Interviewer: How does a small protein grip a surface crowded with acidic side chains, where charges compete with water and a tyrosine and a methionine offer a little nonpolar area? That is the problem at this site on a MutT/nudix family phosphohydrolase from the Microgenomates group.

The target is: MRTGNRASAVIIKDGQILLIHRKKDGHEYWVFPGGGVEDYETPEETMVREIKEETNQTILSFKPLFNEAFEVNGNGLRHNYFYSCQIDGAELLLTGEEASKQSEHDWYNPEWVELSEFPALEVLPERAKDKILAILKQ

The starting minibinder, 63 residues long, is: NSSSAVNGDGRLVADEQRKIRKFFRAALRQKNYDKAIRILIYLARNDKALFKELLPEFLAAVQ

Designer: Every structure and binding outcome here comes from computation rather than experiment. Each trial is compared with the working design, the best so far.

Interviewer: Estimate whether I39V improves, impairs or maintains binding.

Designer: It likely impairs it. I39, on the binder's second helix, rests against target Y40. Valine is a carbon shorter and may loosen that fit here, but the variant has no reliable pose to inspect.

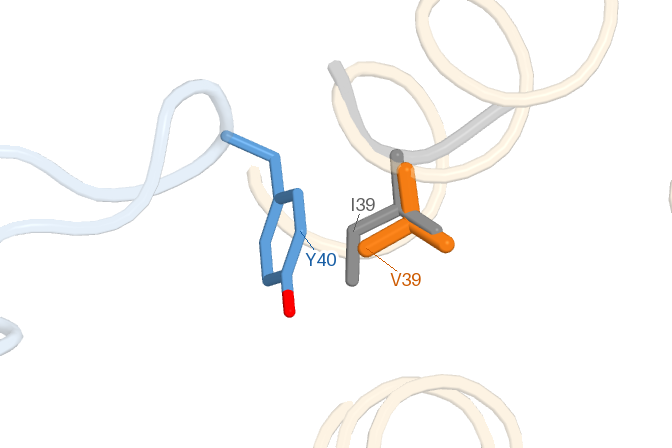
I39V beside target Y40, with the old side chain gray, the new one orange and the target blue. Here and below, any dashes link polar atoms that lie close in one sampled model; a bond that most other predictions lack is treated as absent in the text.

Interviewer: What happens with S4L, F23H and K35Y together?

Designer: Binding probably deteriorates. Originally, loop residue S4 touches target M1, first-helix F23 meets target Y40 and R49, and second-helix K35 pairs with target E41. The variant's placement is uncertain, and no single change can be blamed.

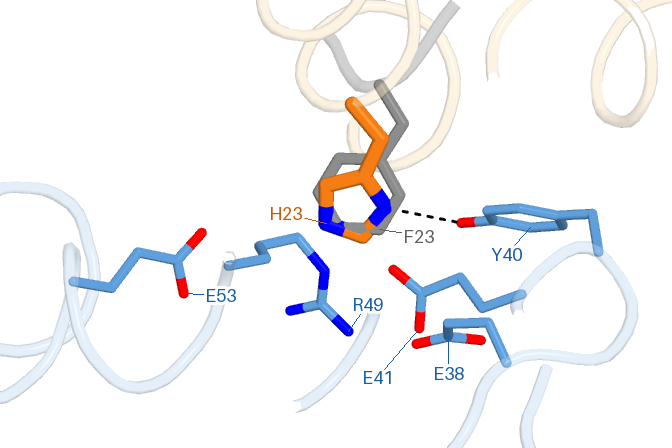
F23H with target E38, Y40, E41, R49 and E53.

Interviewer: Does K35Y alone make a stronger or weaker binder?

Designer: Far weaker, by prediction, with no dependable pose. Tyrosine removes a positive charge near target R49 but sacrifices the salt bridge to target E41, apparently a poor trade in this setting.

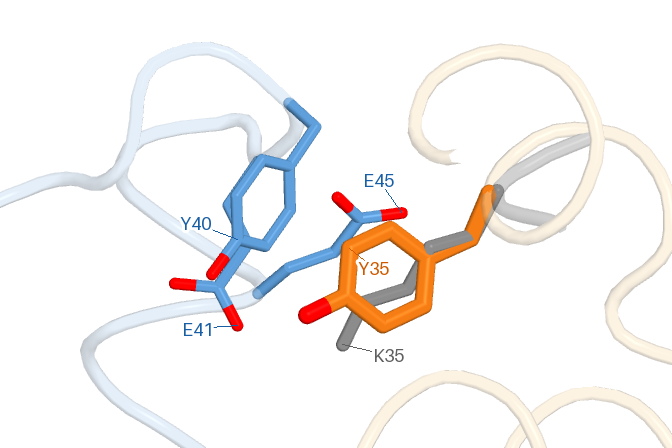
K35Y laid onto the earlier pose, beside target Y40, E41 and E45.

Interviewer: How would you estimate the effect of S4E?

Designer: It likely maintains binding. Serine's contact with target M1 goes, glutamate finds no lasting partner, and binder K19 comes near the similarly charged target R2. The lost contact seems dispensable. The starting sequence remains the working design.

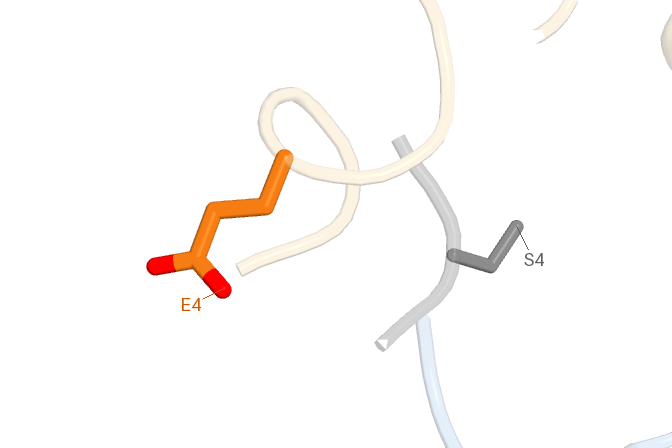
S4E, with the old binder laid onto the new pose.

Interviewer: What happens when the binder carries only F23H?

Designer: Binding probably improves. Histidine keeps phenylalanine's contacts with target Y40 and R49, adds a hydrogen bond to Y40 and touches target E38, against which binder K19 now also packs. A polar ring seems to suit these charged surroundings. F23H is carried forward.

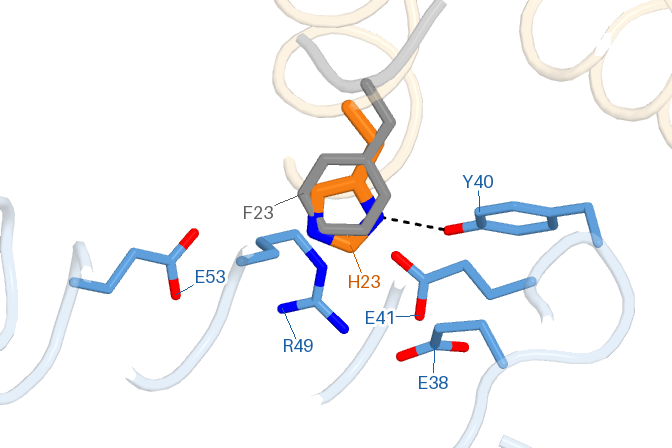
F23H among target E38, Y40, E41, R49 and E53.

Interviewer: With H23 in place, is the K35Y variant stronger or weaker?

Designer: It is predicted to be far weaker. The lysine that pairs with target E41 is gone, and no convincing pose emerges. Binder H23 alone evidently cannot compensate.

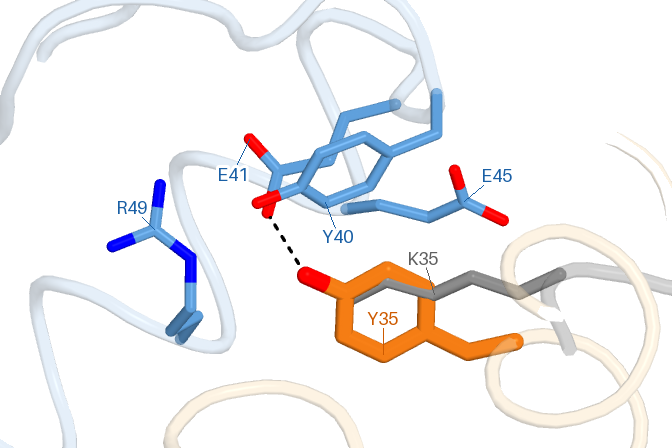
K35Y with target Y40, E41, E45 and R49.

Interviewer: Does I20V improve, impair or maintain binding?

Designer: It likely improves it. This first-helix position lies against target Y40 before and after, so the contacts don't explain the gain. Perhaps the smaller branched side chain accommodates the ring more comfortably. I20V joins the working design.

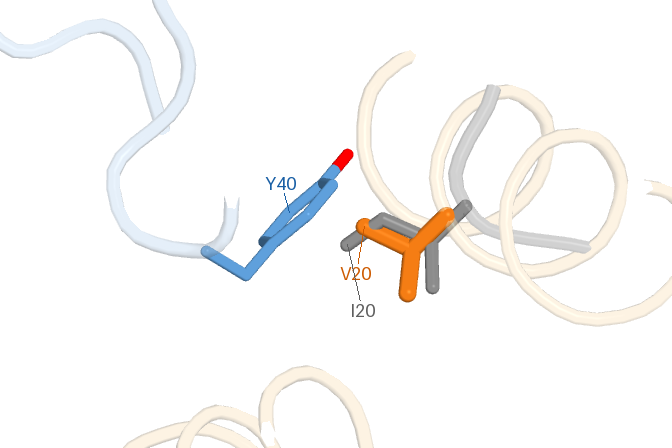
I20V beside target Y40.

Interviewer: What does R38H do to binding?

Designer: It probably deteriorates sharply. From the second helix, R38 lies along target Y40, hydrogen-bonds to its backbone and forms a salt bridge with target E45. Histidine, shorter and mostly neutral, presumably cannot cover those roles, and the variant cannot be placed reliably.

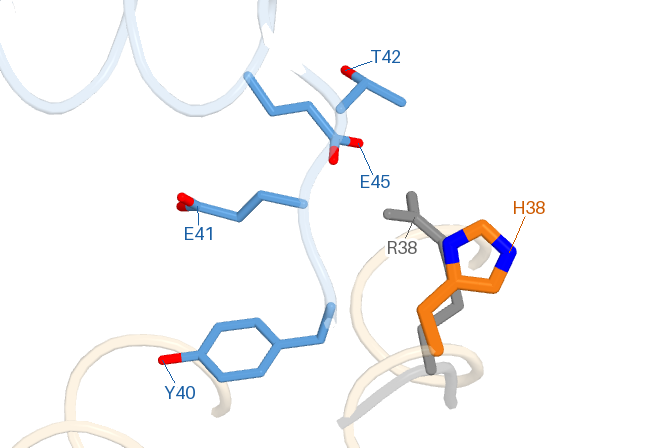
R38H with target Y40, E41, T42 and E45.

Interviewer: Is a variant with S3F, V20G and Y42I stronger or weaker?

Designer: Much weaker in the prediction, with no settled pose. In the working design, loop residue S3 touches target M1 and V20 touches target Y40. Second-helix Y42 meets target M1, D39 and Y40 and hydrogen-bonds to M1's backbone. Glycine removes packing and can destabilize a helix, but its share is unknown.

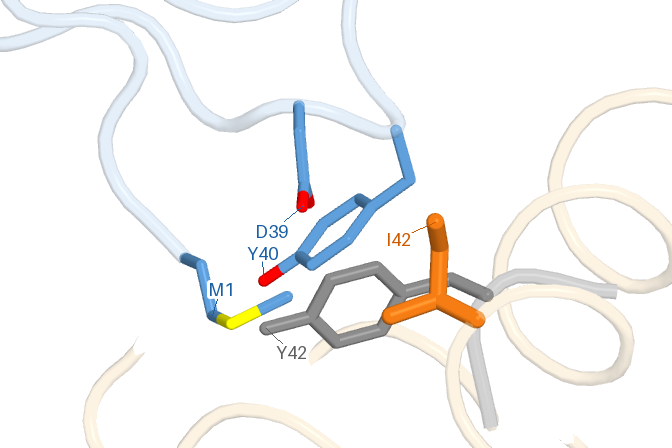
Y42I with target M1, D39 and Y40.

Interviewer: What is your estimate for R38K?

Designer: It likely impairs binding. Lysine keeps the charge but only grazes target Y40 and E45, without the backbone hydrogen bond or salt bridge. That suggests arginine's reach and flat, hydrogen-donating tip matter alongside its charge.

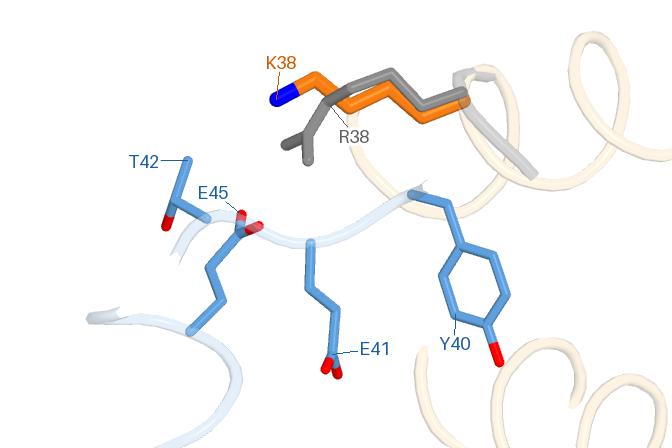
R38K with target Y40, E41, T42 and E45.

Interviewer: What happens with K35Y, I39V and Y42V combined?

Designer: Binding probably improves, and all three enter the working design. Y35 replaces the salt bridge to target E41 with a hydrogen bond and nestles against target Y40, E41 and E45. V39 still touches target Y40. V42 keeps target D39 and Y40 but releases M1, which binder L12 and N46 now meet.

K35Y and I39V each fare worse alone, so context matters. Smaller neighbours may let the new tyrosine settle, though no single change can take the credit.

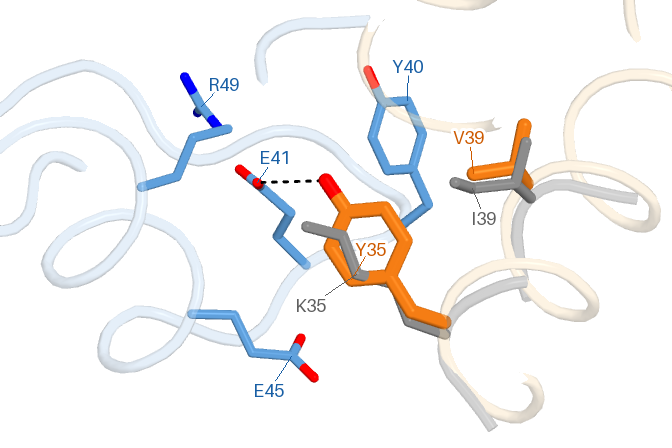
K35Y and I39V with target Y40, E41, E45 and R49.

Interviewer: Is the R38I variant stronger or weaker than that design?

Designer: Far weaker, as modelled, and its pose is unresolved. Isoleucine's side chain can neither hydrogen-bond to target Y40's backbone nor pair with target E45. Nonpolar bulk appears to be no substitute.

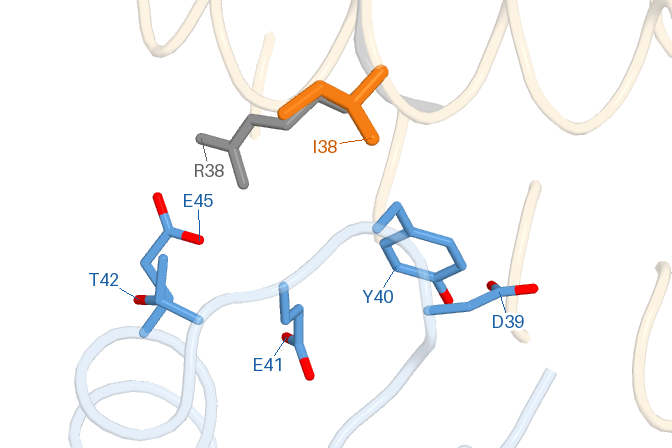
R38I laid onto the earlier pose, near target D39, Y40, E41 and E45.

Interviewer: Estimate the effect of Y35H.

Designer: It likely impairs binding severely. Histidine still touches target Y40, E41 and E45, but the hydrogen bond to E41 disappears. The smaller ring plausibly cannot reach as far as tyrosine's hydroxyl.

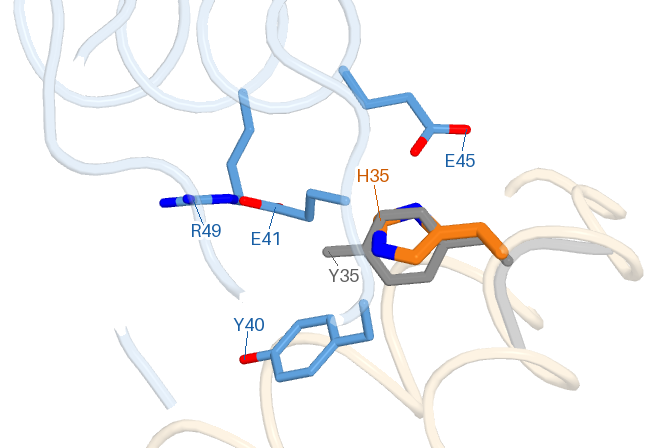
Y35H with target Y40, E41, E45 and R49.

Interviewer: What happens when the binder carries N1A?

Designer: Binding probably stays level. The asparagine at the binder's tip has no steady partner, and alanine only brushes target R2, so little seems at stake. The working design keeps N1.

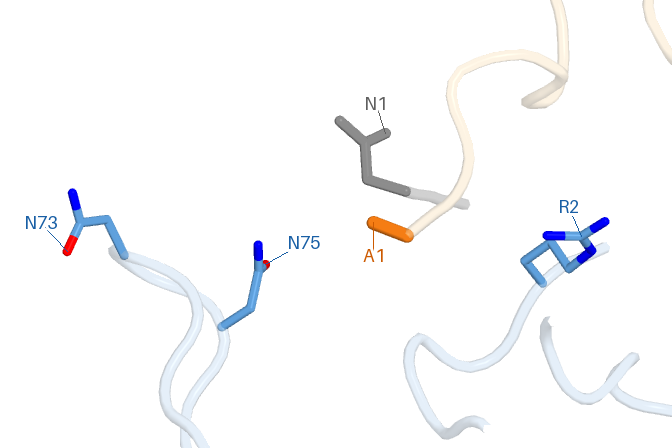
N1A with target R2, N73 and N75.

Interviewer: Stronger or weaker with Y35N?

Designer: Much weaker is the expectation. Asparagine touches only target E45, giving up target Y40 and the hydrogen bond to target E41. Elsewhere, binder N32 gains a hydrogen bond to E45, while binder R18 loses its salt bridge to target E97. Polarity without length seems insufficient.

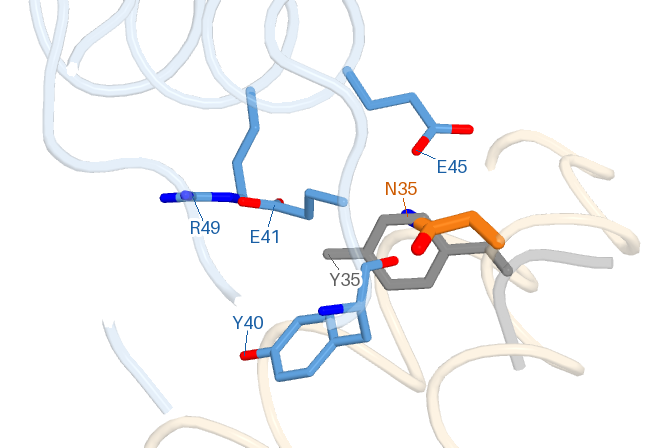
Y35N with target Y40, E41, E45 and R49.

Interviewer: Do N1K, K19L and V20W together improve, impair or maintain binding?

Designer: They likely impair it greatly, leaving no trustworthy pose. Leucine cannot keep first-helix K19's salt bridge to target E38, and tryptophan may crowd target Y40 where valine fits. N1 has no stable contact to lose, but the effects cannot be separated.

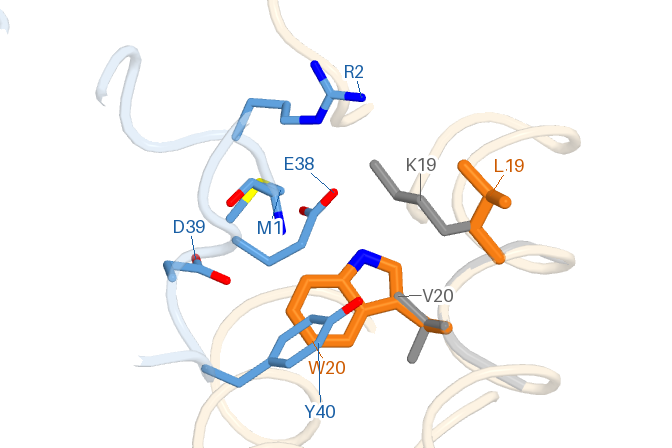
K19L and V20W laid onto the earlier pose, near target M1, R2, E38, D39 and Y40.

Interviewer: What follows from H23R, V39I and V42Y?

Designer: Binding probably deteriorates badly. R23 keeps a hydrogen bond to target Y40 and gains a salt bridge to target E38, but sits near the positive target R49. I39 and Y42 keep the valines' partners, yet the binder shifts, and its A5 and L12 leave target M1. Repulsion and crowding could both contribute.

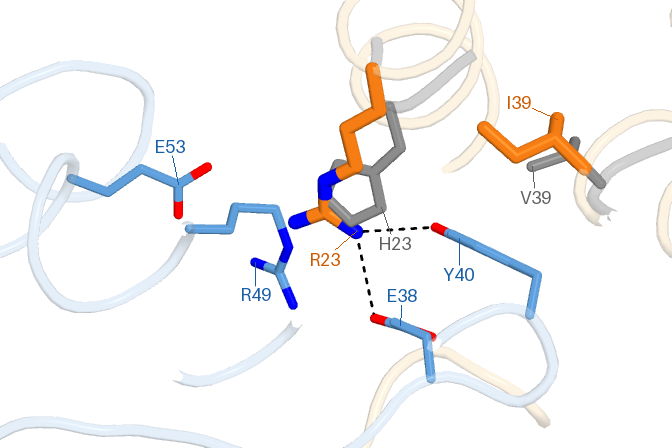
H23R and V39I with target E38, Y40, R49 and E53.

Interviewer: Is the variant with K22N, V42A and N46A stronger or weaker?

Designer: It is computed to be far weaker. First-helix K22's salt bridges to target E53 and E97 vanish. A42 only skims target M1, D39 and Y40, while second-helix A46 still touches M1. The binder moves, its A5 leaving target M1 and its R38 no longer packing against target Y40. Lost charge pairing and thinner packing may share the blame.

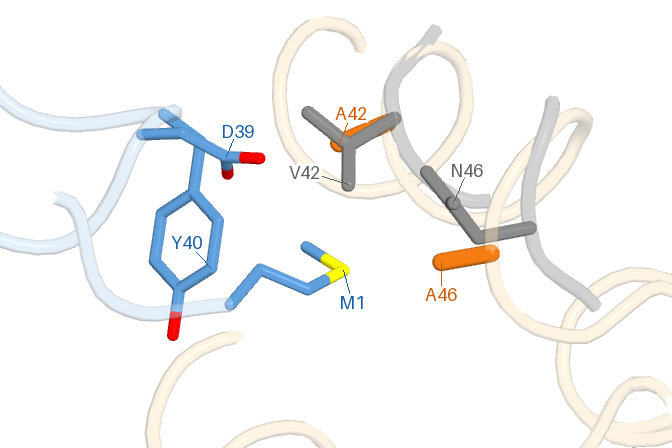
V42A and N46A with target M1, D39 and Y40.

Interviewer: Which design comes out best overall?

Designer: The one carrying I20V, F23H, K35Y, I39V and Y42V. It is predicted to bind far better than the start, with a confidently modelled interface.

Its sequence is: NSSSAVNGDGRLVADEQRKVRKHFRAALRQKNYDYAIRVLIVLARNDKALFKELLPEFLAAVQ

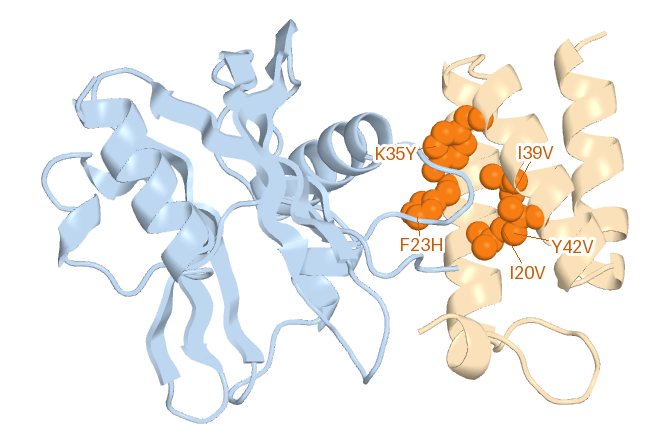
The final complex, with the target pale blue, the binder pale orange and side chains that differ from the start as orange spheres.

Interviewer: So what does this target want from a binder?

Designer: The predictions favor a snug seat for target Y40, with valines at binder positions 20, 39 and 42 and a hydrogen-bonding histidine at 23. They favor arginine at 38, linking Y40's backbone to target E45, and tyrosine at 35, reaching target E41, though that tyrosine succeeds only alongside the valines.

Around this seat, binder K19 pairs with target E38, binder K22 with target E53 and E97, and binder R18 with E97, although none is tested alone. Binder positions 1 and 4 tolerate the single changes tried.

The predictions discourage replacing R38, even with lysine, or shortening Y35 once it fits. More tentatively, since the evidence comes from combined changes, they discourage glycine or tryptophan at 20, arginine at 23, alanine at 42, and removing the positive charges at 19 and 22.